# Fitting a nanobody to the helices of FlgC

A helical surface lined with methionine, leucine and isoleucine offers plenty to pack against, but greasy contacts alone do little to fix a partner's orientation. The polar groups scattered among them can help, though burying one without a hydrogen bond is costly. That is the problem posed by this site on FlgC, a flagellar basal-body rod protein from the Bacillus cereus group. The structures and outcomes here all come from computation, and none is an experimental measurement.

The target: MGLYEKIASGMSANKLFLDVTANNITNMNTTRTEQGGPYQRQSVVFKEKGSFNEFFQQETGAGVEVESVRQDSSFRTVYDPDHPDADDKGFVKYPSINITAEMTNMVMAQRGYGASVTLFNQVKELNDKTMQIGKG

The starting nanobody: QVKLEESGGGLVQAGRSLRLSCAASEHTFSNYAMGWFRQAPGKERESVAVIDLRGDITSYADSVKGRFTISRDNAKKTLYLQMNSLKPEDTAVYYCAAVNLKNPLFLSWGQGTQVTVSS

This is the structural model for those sequences.
Amino acid sequence: MGLYEKIASGMSANKLFLDVTANNITNMNTTRTEQGGPYQRQSVVFKEKGSFNEFFQQETGAGVEVESVRQDSSFRTVYDPDHPDADDKGFVKYPSINITAEMTNMVMAQRGYGASVTLFNQVKELNDKTMQIGKG
Amino acid sequence: QVKLEESGGGLVQAGRSLRLSCAASEHTFSNYAMGWFRQAPGKERESVAVIDLRGDITSYADSVKGRFTISRDNAKKTLYLQMNSLKPEDTAVYYCAAVNLKNPLFLSWGQGTQVTVSS
Repeated sequence: MGLYEKIASGMSANKLFLDVTANNITNMNTTRTEQGGPYQRQSVVFKEKGSFNEFFQQETGAGVEVESVRQDSSFRTVYDPDHPDADDKGFVKYPSINITAEMTNMVMAQRGYGASVTLFNQVKELNDKTMQIGKG
Repeated sequence: QVKLEESGGGLVQAGRSLRLSCAASEHTFSNYAMGWFRQAPGKERESVAVIDLRGDITSYADSVKGRFTISRDNAKKTLYLQMNSLKPEDTAVYYCAAVNLKNPLFLSWGQGTQVTVSS
């Protein structure tokens, strides 16, 4: 896999992570879904890569690939007997999501993505110029 | 991207209060999750408080819990941080941050406002 493709895979991984994390924040208060029960927090599982560490906070994530998106069935219970989703004991199940952690993770992934976009465009521009050698 | 402008910082004695404001320039302010971060000299920028789109869910760093309150007024496109019982260790540049949950590729920061707490 060349440098261009490694940068692109990292960008894709970061973008998916950002979208998943944004969805977690959007649904922090969702107690009922079409599947039943509260929204389940999603997390991105990354493929292990030889010499690369896969934590998004360290680098651009070049060469990192996504293995899967997992749902976390953990929830927190809140006593609210007037809530329409309260059980027979008066408890409502909410997603187990820490907004500070989600926001912090987004900050780190967005920084990595932005750096990758700059590098990607530079490499793409060089490749395009190389492919244009025969035009003139 | 949203333009963010912090205000309300300054020099204050320990035990006193300050209220920070962050004005946003975007009509779709209600699509943004927002937070306050701070950076003391020689330290990494750290999360202080975060708030969801509607202001229903908040979270705080342990060091400020019970003393600081984050809130937002979506009609005024403004984020607030009420800082009570200030301590010298709260001294930092405070930054407002925003991310559009409909397009999360971009995070916006304000210019920062200095808070200095004297003992």

Numbering runs sequentially along each chain, without an antibody scheme. Mutations always belong to the binder, and each step is compared with the best design so far, called the template.

At the start, the binder's CDR3 loop lies across target helix residues from K15 to I25 and from M103 to Y113. CDR2 meets target I99, T100 and the loop residues M28 and N29, while framework F37 and W109 rest against target V107.

## 1. G35F + S59T

This pair ranks worse. In CDR1, G35 only grazes target M103, and in CDR2, S59 hydrogen-bonds to target T100. Both replacements add bulk, so crowding is possible, but the variant has no reliable pose in which to check.

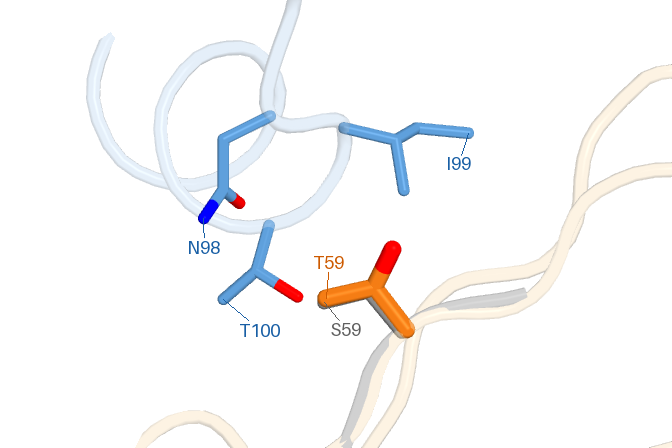
S59T laid onto the earlier design's pose near target N98, I99 and T100, with the old side chain gray, the new one orange and target residues blue. These views use one predicted model apiece and draw its polar contacts as dashes; the text goes by what most predictions agree on, which may be fewer bonds.

## 2. I57V + L105F

The modelled interaction gets weaker. Valine shortens the CDR2 side chain that touches target M28 and N29, while phenylalanine puts a rigid ring where CDR3's L105 meets target K15 and Y113. The resulting pose is too uncertain to implicate either.

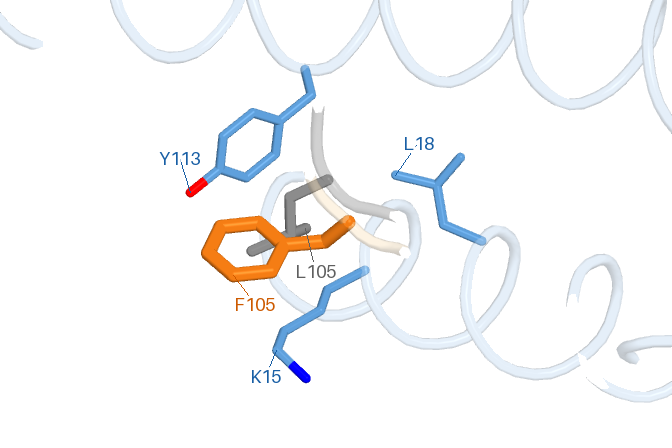
L105F beside target K15, L18 and Y113.

## 3. D56T + S59T

The variant underperforms in silico. CDR2's D56 has only marginal contact with target N29, and the new complex cannot be placed with confidence. S59T has now appeared in two setbacks, hinting that a branched side chain fits poorly beside target T100, though it is never tested alone.

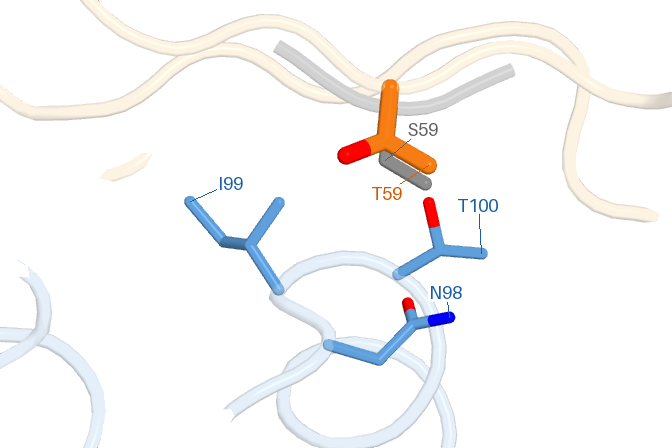
S59T beside target N98, I99 and T100.

## 4. L101R + P104Y

These CDR3 mutations rank worse, and no dependable pose emerges. In the template, L101 nestles against target A22, I25 and M106, and P104 against target L18 and A22. Bringing a charge to this nonpolar patch while replacing a loop-stiffening proline plausibly disturbs the fit.

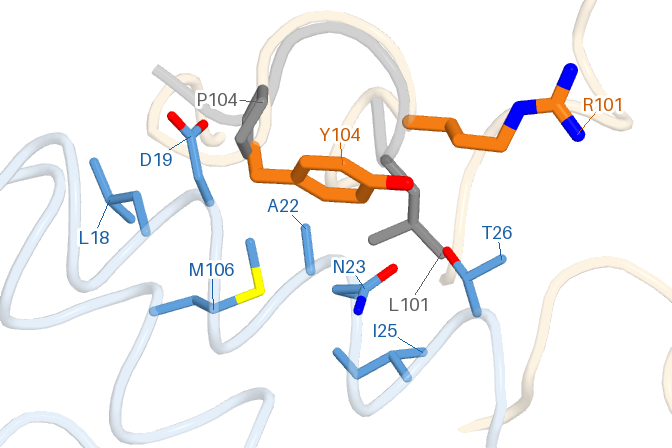
P104Y and L101R laid onto the earlier design's pose near target L18, A22, I25 and M106.

## 5. S59G + L105Y

The modelled interaction gets much stronger. Y105 keeps leucine's contacts with target K15 and Y113, extends to L18 and D19, and hydrogen-bonds to D19. Tyrosine suits such a mixed surface, offering a ring for packing and a hydroxyl for the carboxylate.

G59 gives up serine's hydrogen bond to target T100, and binder I57 now reaches target I99, perhaps because CDR2 can settle closer. Either mutation may contribute, and both enter the template.

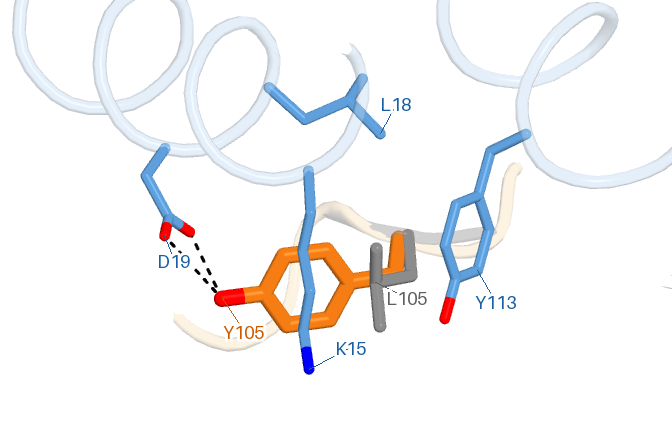
L105Y among target K15, L18, D19 and Y113.

## 6. D52N + I57T

The ranking is essentially unchanged, so the template stays. T57 keeps the contact with target M28 and gains a hydrogen bond to N29 but loses I99, which may be an even trade. CDR2 position 52 only skims the target with either side chain.

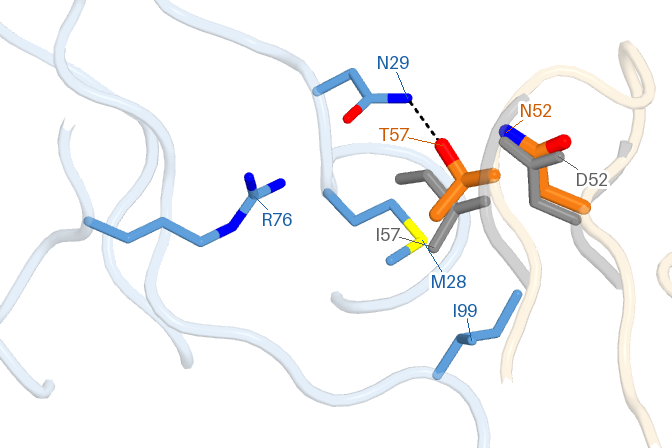
I57T and D52N near target M28, N29 and I99.

## 7. V99T + L101R

This combination ranks far worse and yields no trustworthy pose. In the template, CDR3's V99 touches target M103 and M106, and L101 covers the adjoining nonpolar patch. Both become more polar, but arginine is the likelier culprit, since it also features in step 4.

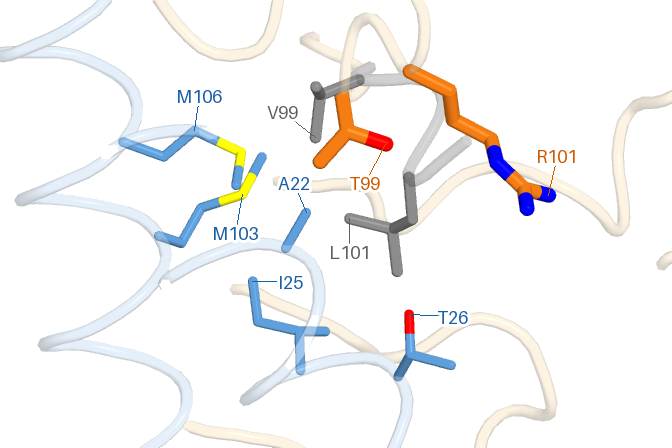
L101R and V99T laid onto the earlier design's pose near target A22, I25, M103 and M106.

## 8. A33F + Y105T + L107Q

The trio underperforms badly in silico. In CDR1, F33 reaches target I25, I99 and M103, which alanine covered poorly. However, T105 loses the bond to target D19, and Q107 in CDR3 trades packing on target V107 for a hydrogen bond to the backbone of target M106. Those losses may outweigh anything the ring adds.

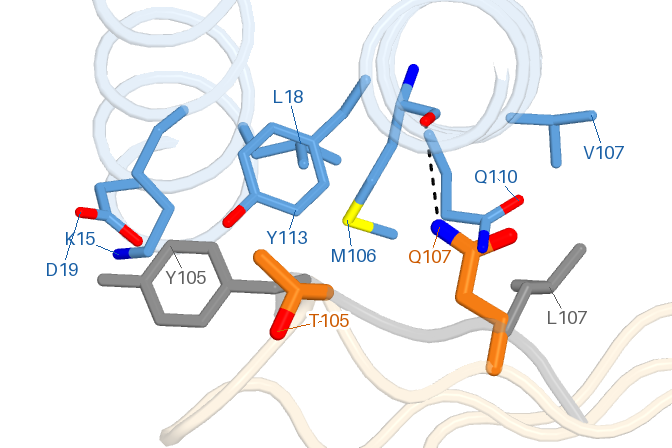
Y105T and L107Q with target D19, M106, V107, Q110 and Y113.

## 9. A33L + I57T

This pair outperforms the template in silico, and both mutations are carried forward. L33 fills the hydrophobic space between target I25, I99 and M103. T57 hydrogen-bonds to target N29 while still touching M28 and I99. Nearby, binder F37 gains contact with target M103 as binder V99 loses it.

Because I57T made little difference alongside D52N, leucine is the more likely source of the gain, though that remains an inference.

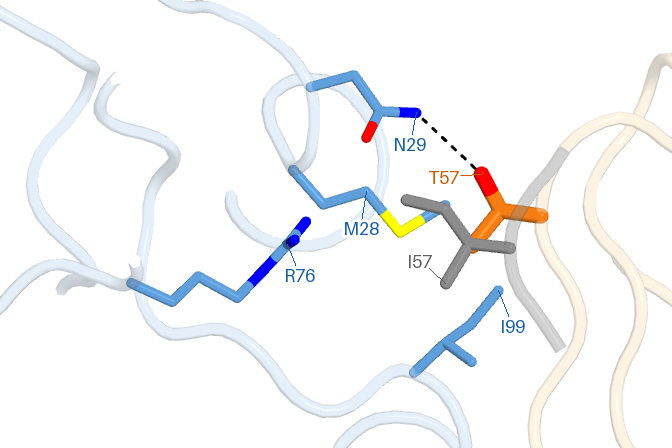
I57T beside target M28, N29 and I99.

## 10. L33V + V99A + Y105F

The modelled interaction weakens. V33 is too short to do more than brush target I25, I99 and M103, and A99 touches target M103 in place of M106. F105 still packs against target K15, L18 and Y113, but has no hydroxyl for D19. The result fits a need for reach at 33 and a donor at 105 without separating them.

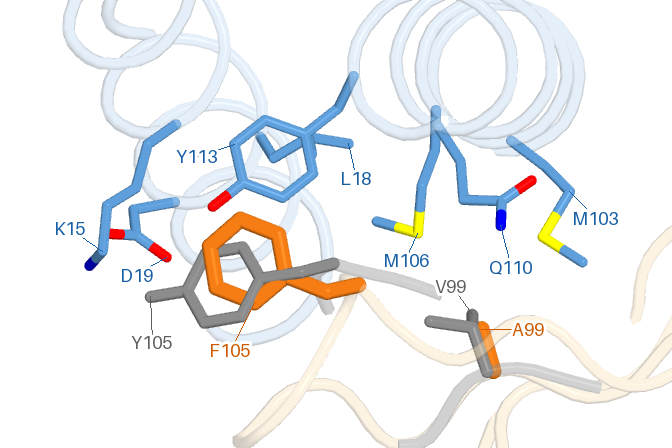
Y105F and V99A with target K15, L18, D19, M103, M106 and Y113.

## 11. T57F + Y105A + F106A

The design ranks far worse. A105 retains a backbone hydrogen bond to target Q110 and contact with Y113, but abandons K15, L18 and D19. F57 reaches target Y94 while forfeiting the hydrogen bond to N29. CDR3's F106 had little target contact to lose, so the other two mutations offer the more visible explanation.

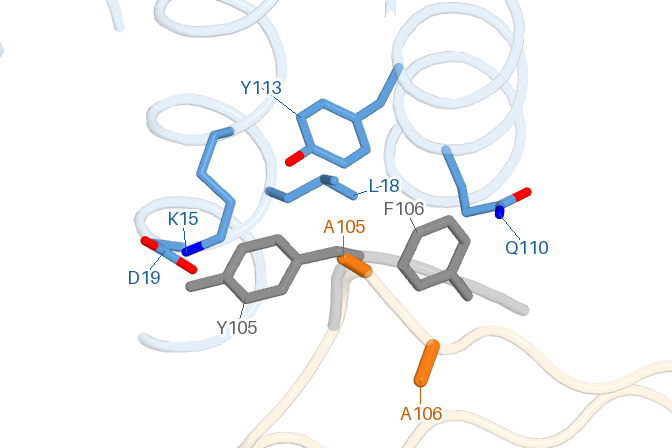
Y105A and F106A near target K15, L18, D19, Q110 and Y113.

## 12. T57I + L101R + Y105W

Here the modelled interaction gets much weaker. I57 loses the bond to target N29, and R101 leaves target A22, I25 and M106 for T26. W105 still hydrogen-bonds to target D19 and touches L18, yet lets go of K15, Q110 and Y113. Binder P104 also slips off target L18, suggesting that CDR3 no longer seats properly.

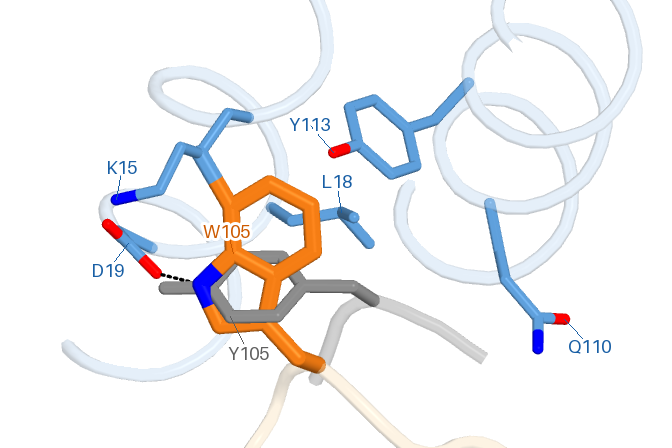
Y105W with target K15, L18, D19, Q110 and Y113.

## 13. T58N + G59Y

These CDR2 mutations underperform by a wide margin in silico. N58 loses threonine's faint contact with target I99, while Y59 packs against target M28 and I99. Elsewhere, binder Y60 loses its backbone hydrogen bond to target T100, and L101 parts from target M106. A large ring in glycine's place may be wedging the surfaces apart.

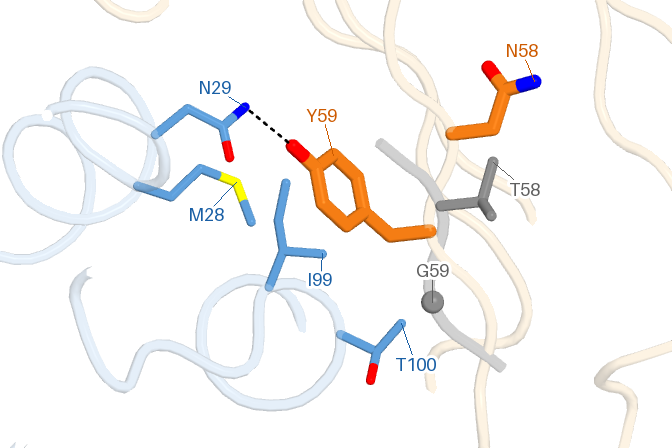
G59Y and T58N near target M28, N29, I99 and T100.

## 14. G59S + F106L + L107F

The variant ranks worse despite new contacts. S59 hydrogen-bonds to target N98 and T100, F107 adds target M103 and M106 to leucine's partners, and L106 has no lasting contact. Binder L33 loses target I99, and binder Y60 its bond to target T100, but the contacts do not clearly explain the decline.

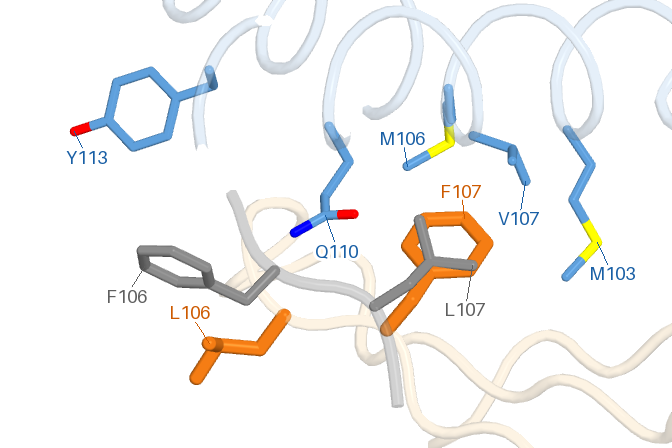
L107F and F106L with target M103, M106, V107 and Q110.

## 15. L101I + P104A

The modelled interaction becomes weaker. I101 holds on to target I25 but loses A22 and M106, and A104 no longer engages target L18 or A22. Both replacements are nonpolar, so shape seems to matter on this patch as well as hydrophobicity.

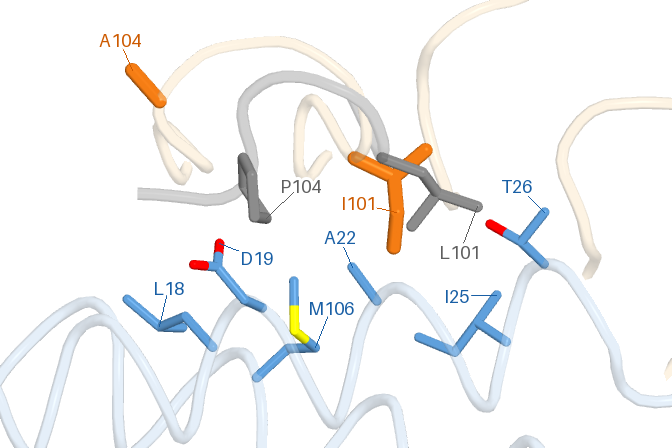
L101I and P104A near target L18, A22, I25 and M106.

## 16. D52N + V99T

The pair ranks about level with the template and is not kept. T99 preserves valine's contact with target M106 and adds a hydrogen bond to Q110, which the backbone of binder F106 now also engages. Possibly offsetting this, N52 loses aspartate's contact with target M28, binder L107 loses target Q110, and W109 loses target V107. Threonine's acceptability here adds to the suspicion of arginine in step 7.

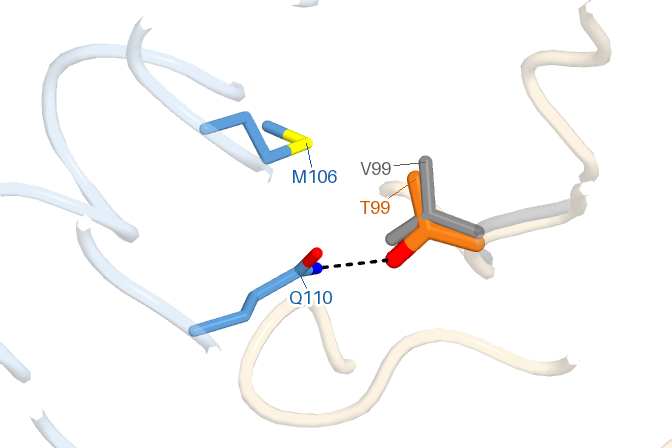
V99T beside target M106 and Q110.

## 17. V50N + D52F + Y105A

This variant ranks much worse. In CDR2, N50 turns valine's packing on target T100 into a hydrogen bond, and F52 shifts from target M28 to I25 and I99. A105 keeps only target Y113. As in step 11, removing the tyrosine accompanies a large decline, although burying an amide at 50 could also cost something.

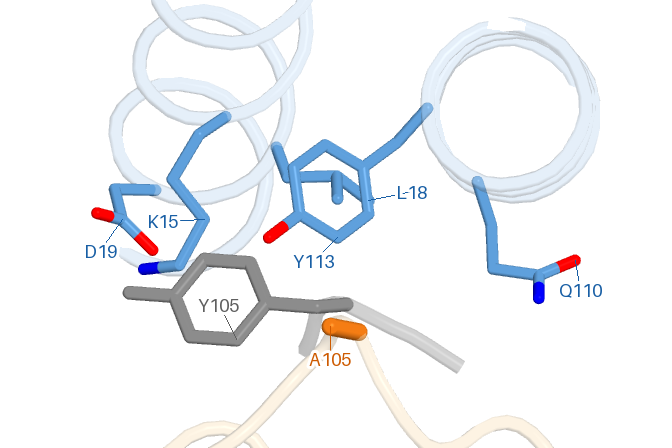
Y105A with target K15, L18, D19, Q110 and Y113.

## 18. L53P + V99T + L107M

The modelled interaction gets stronger, and all three mutations join the template. T99 and the backbone of binder F106 again hydrogen-bond to target Q110. This time position 107 stays in touch with that residue, as flexible methionine spans target M103, V107 and Q110. Binder V50 and Y60 lose their contacts with target T100.

CDR2 position 53 makes no steady contact before or after, so any effect of proline is presumably through loop shape. No single mutation can be credited.

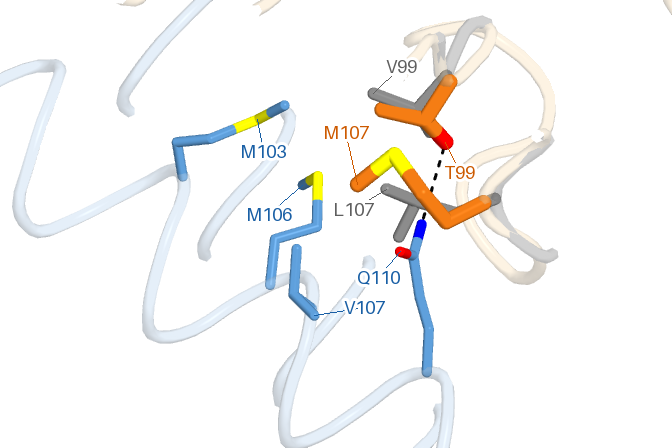
L107M and V99T with target M103, M106, V107 and Q110.

## What this target wants

The best design comes from step 18 and ranks far better than the start, with a confidently predicted interface. It carries A33L + L53P + I57T + S59G + V99T + L105Y + L107M.

Its sequence: QVKLEESGGGLVQAGRSLRLSCAASEHTFSNYLMGWFRQAPGKERESVAVIDPRGDTTGYADSVKGRFTISRDNAKKTLYLQMNSLKPEDTAVYYCAATNLKNPYFMSWGQGTQVTVSS

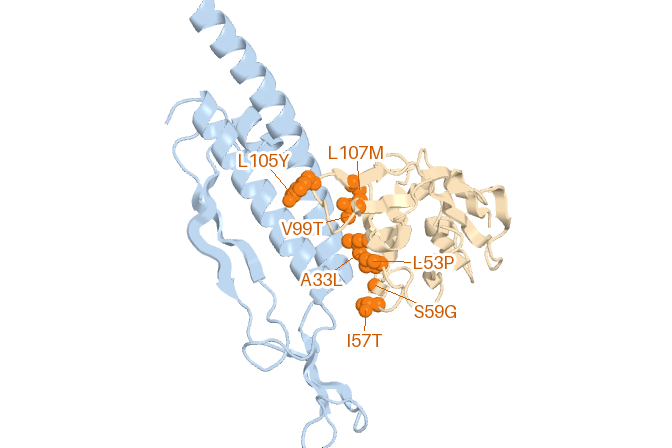
The whole final complex, with the target pale blue, the binder pale orange and side chains that differ from the start as orange spheres.

The predictions favor a well-fitted nonpolar core. Binder L33, F37, V50, M107 and W109 cover the stretch formed by target I25, I99, M103 and V107, while binder L101 and P104 fit the patch around target A22. Around that core, they favor hydroxyl groups with definite partners: Y105 for target D19, T57 for target N29 and T99 for target Q110. Tyrosine at 105 also packs across target K15, L18 and Y113, and glycine is the preferred residue at 59.

They disfavor designs with arginine at 101, bulk at 59, a trimmed side chain at 33 or 104, or a replacement for the tyrosine at 105. Since the mutations always come in groups, these preferences are inferred from patterns. Extra contacts or hydrogen bonds alone do not ensure stronger predicted binding, especially when existing packing is lost to make them.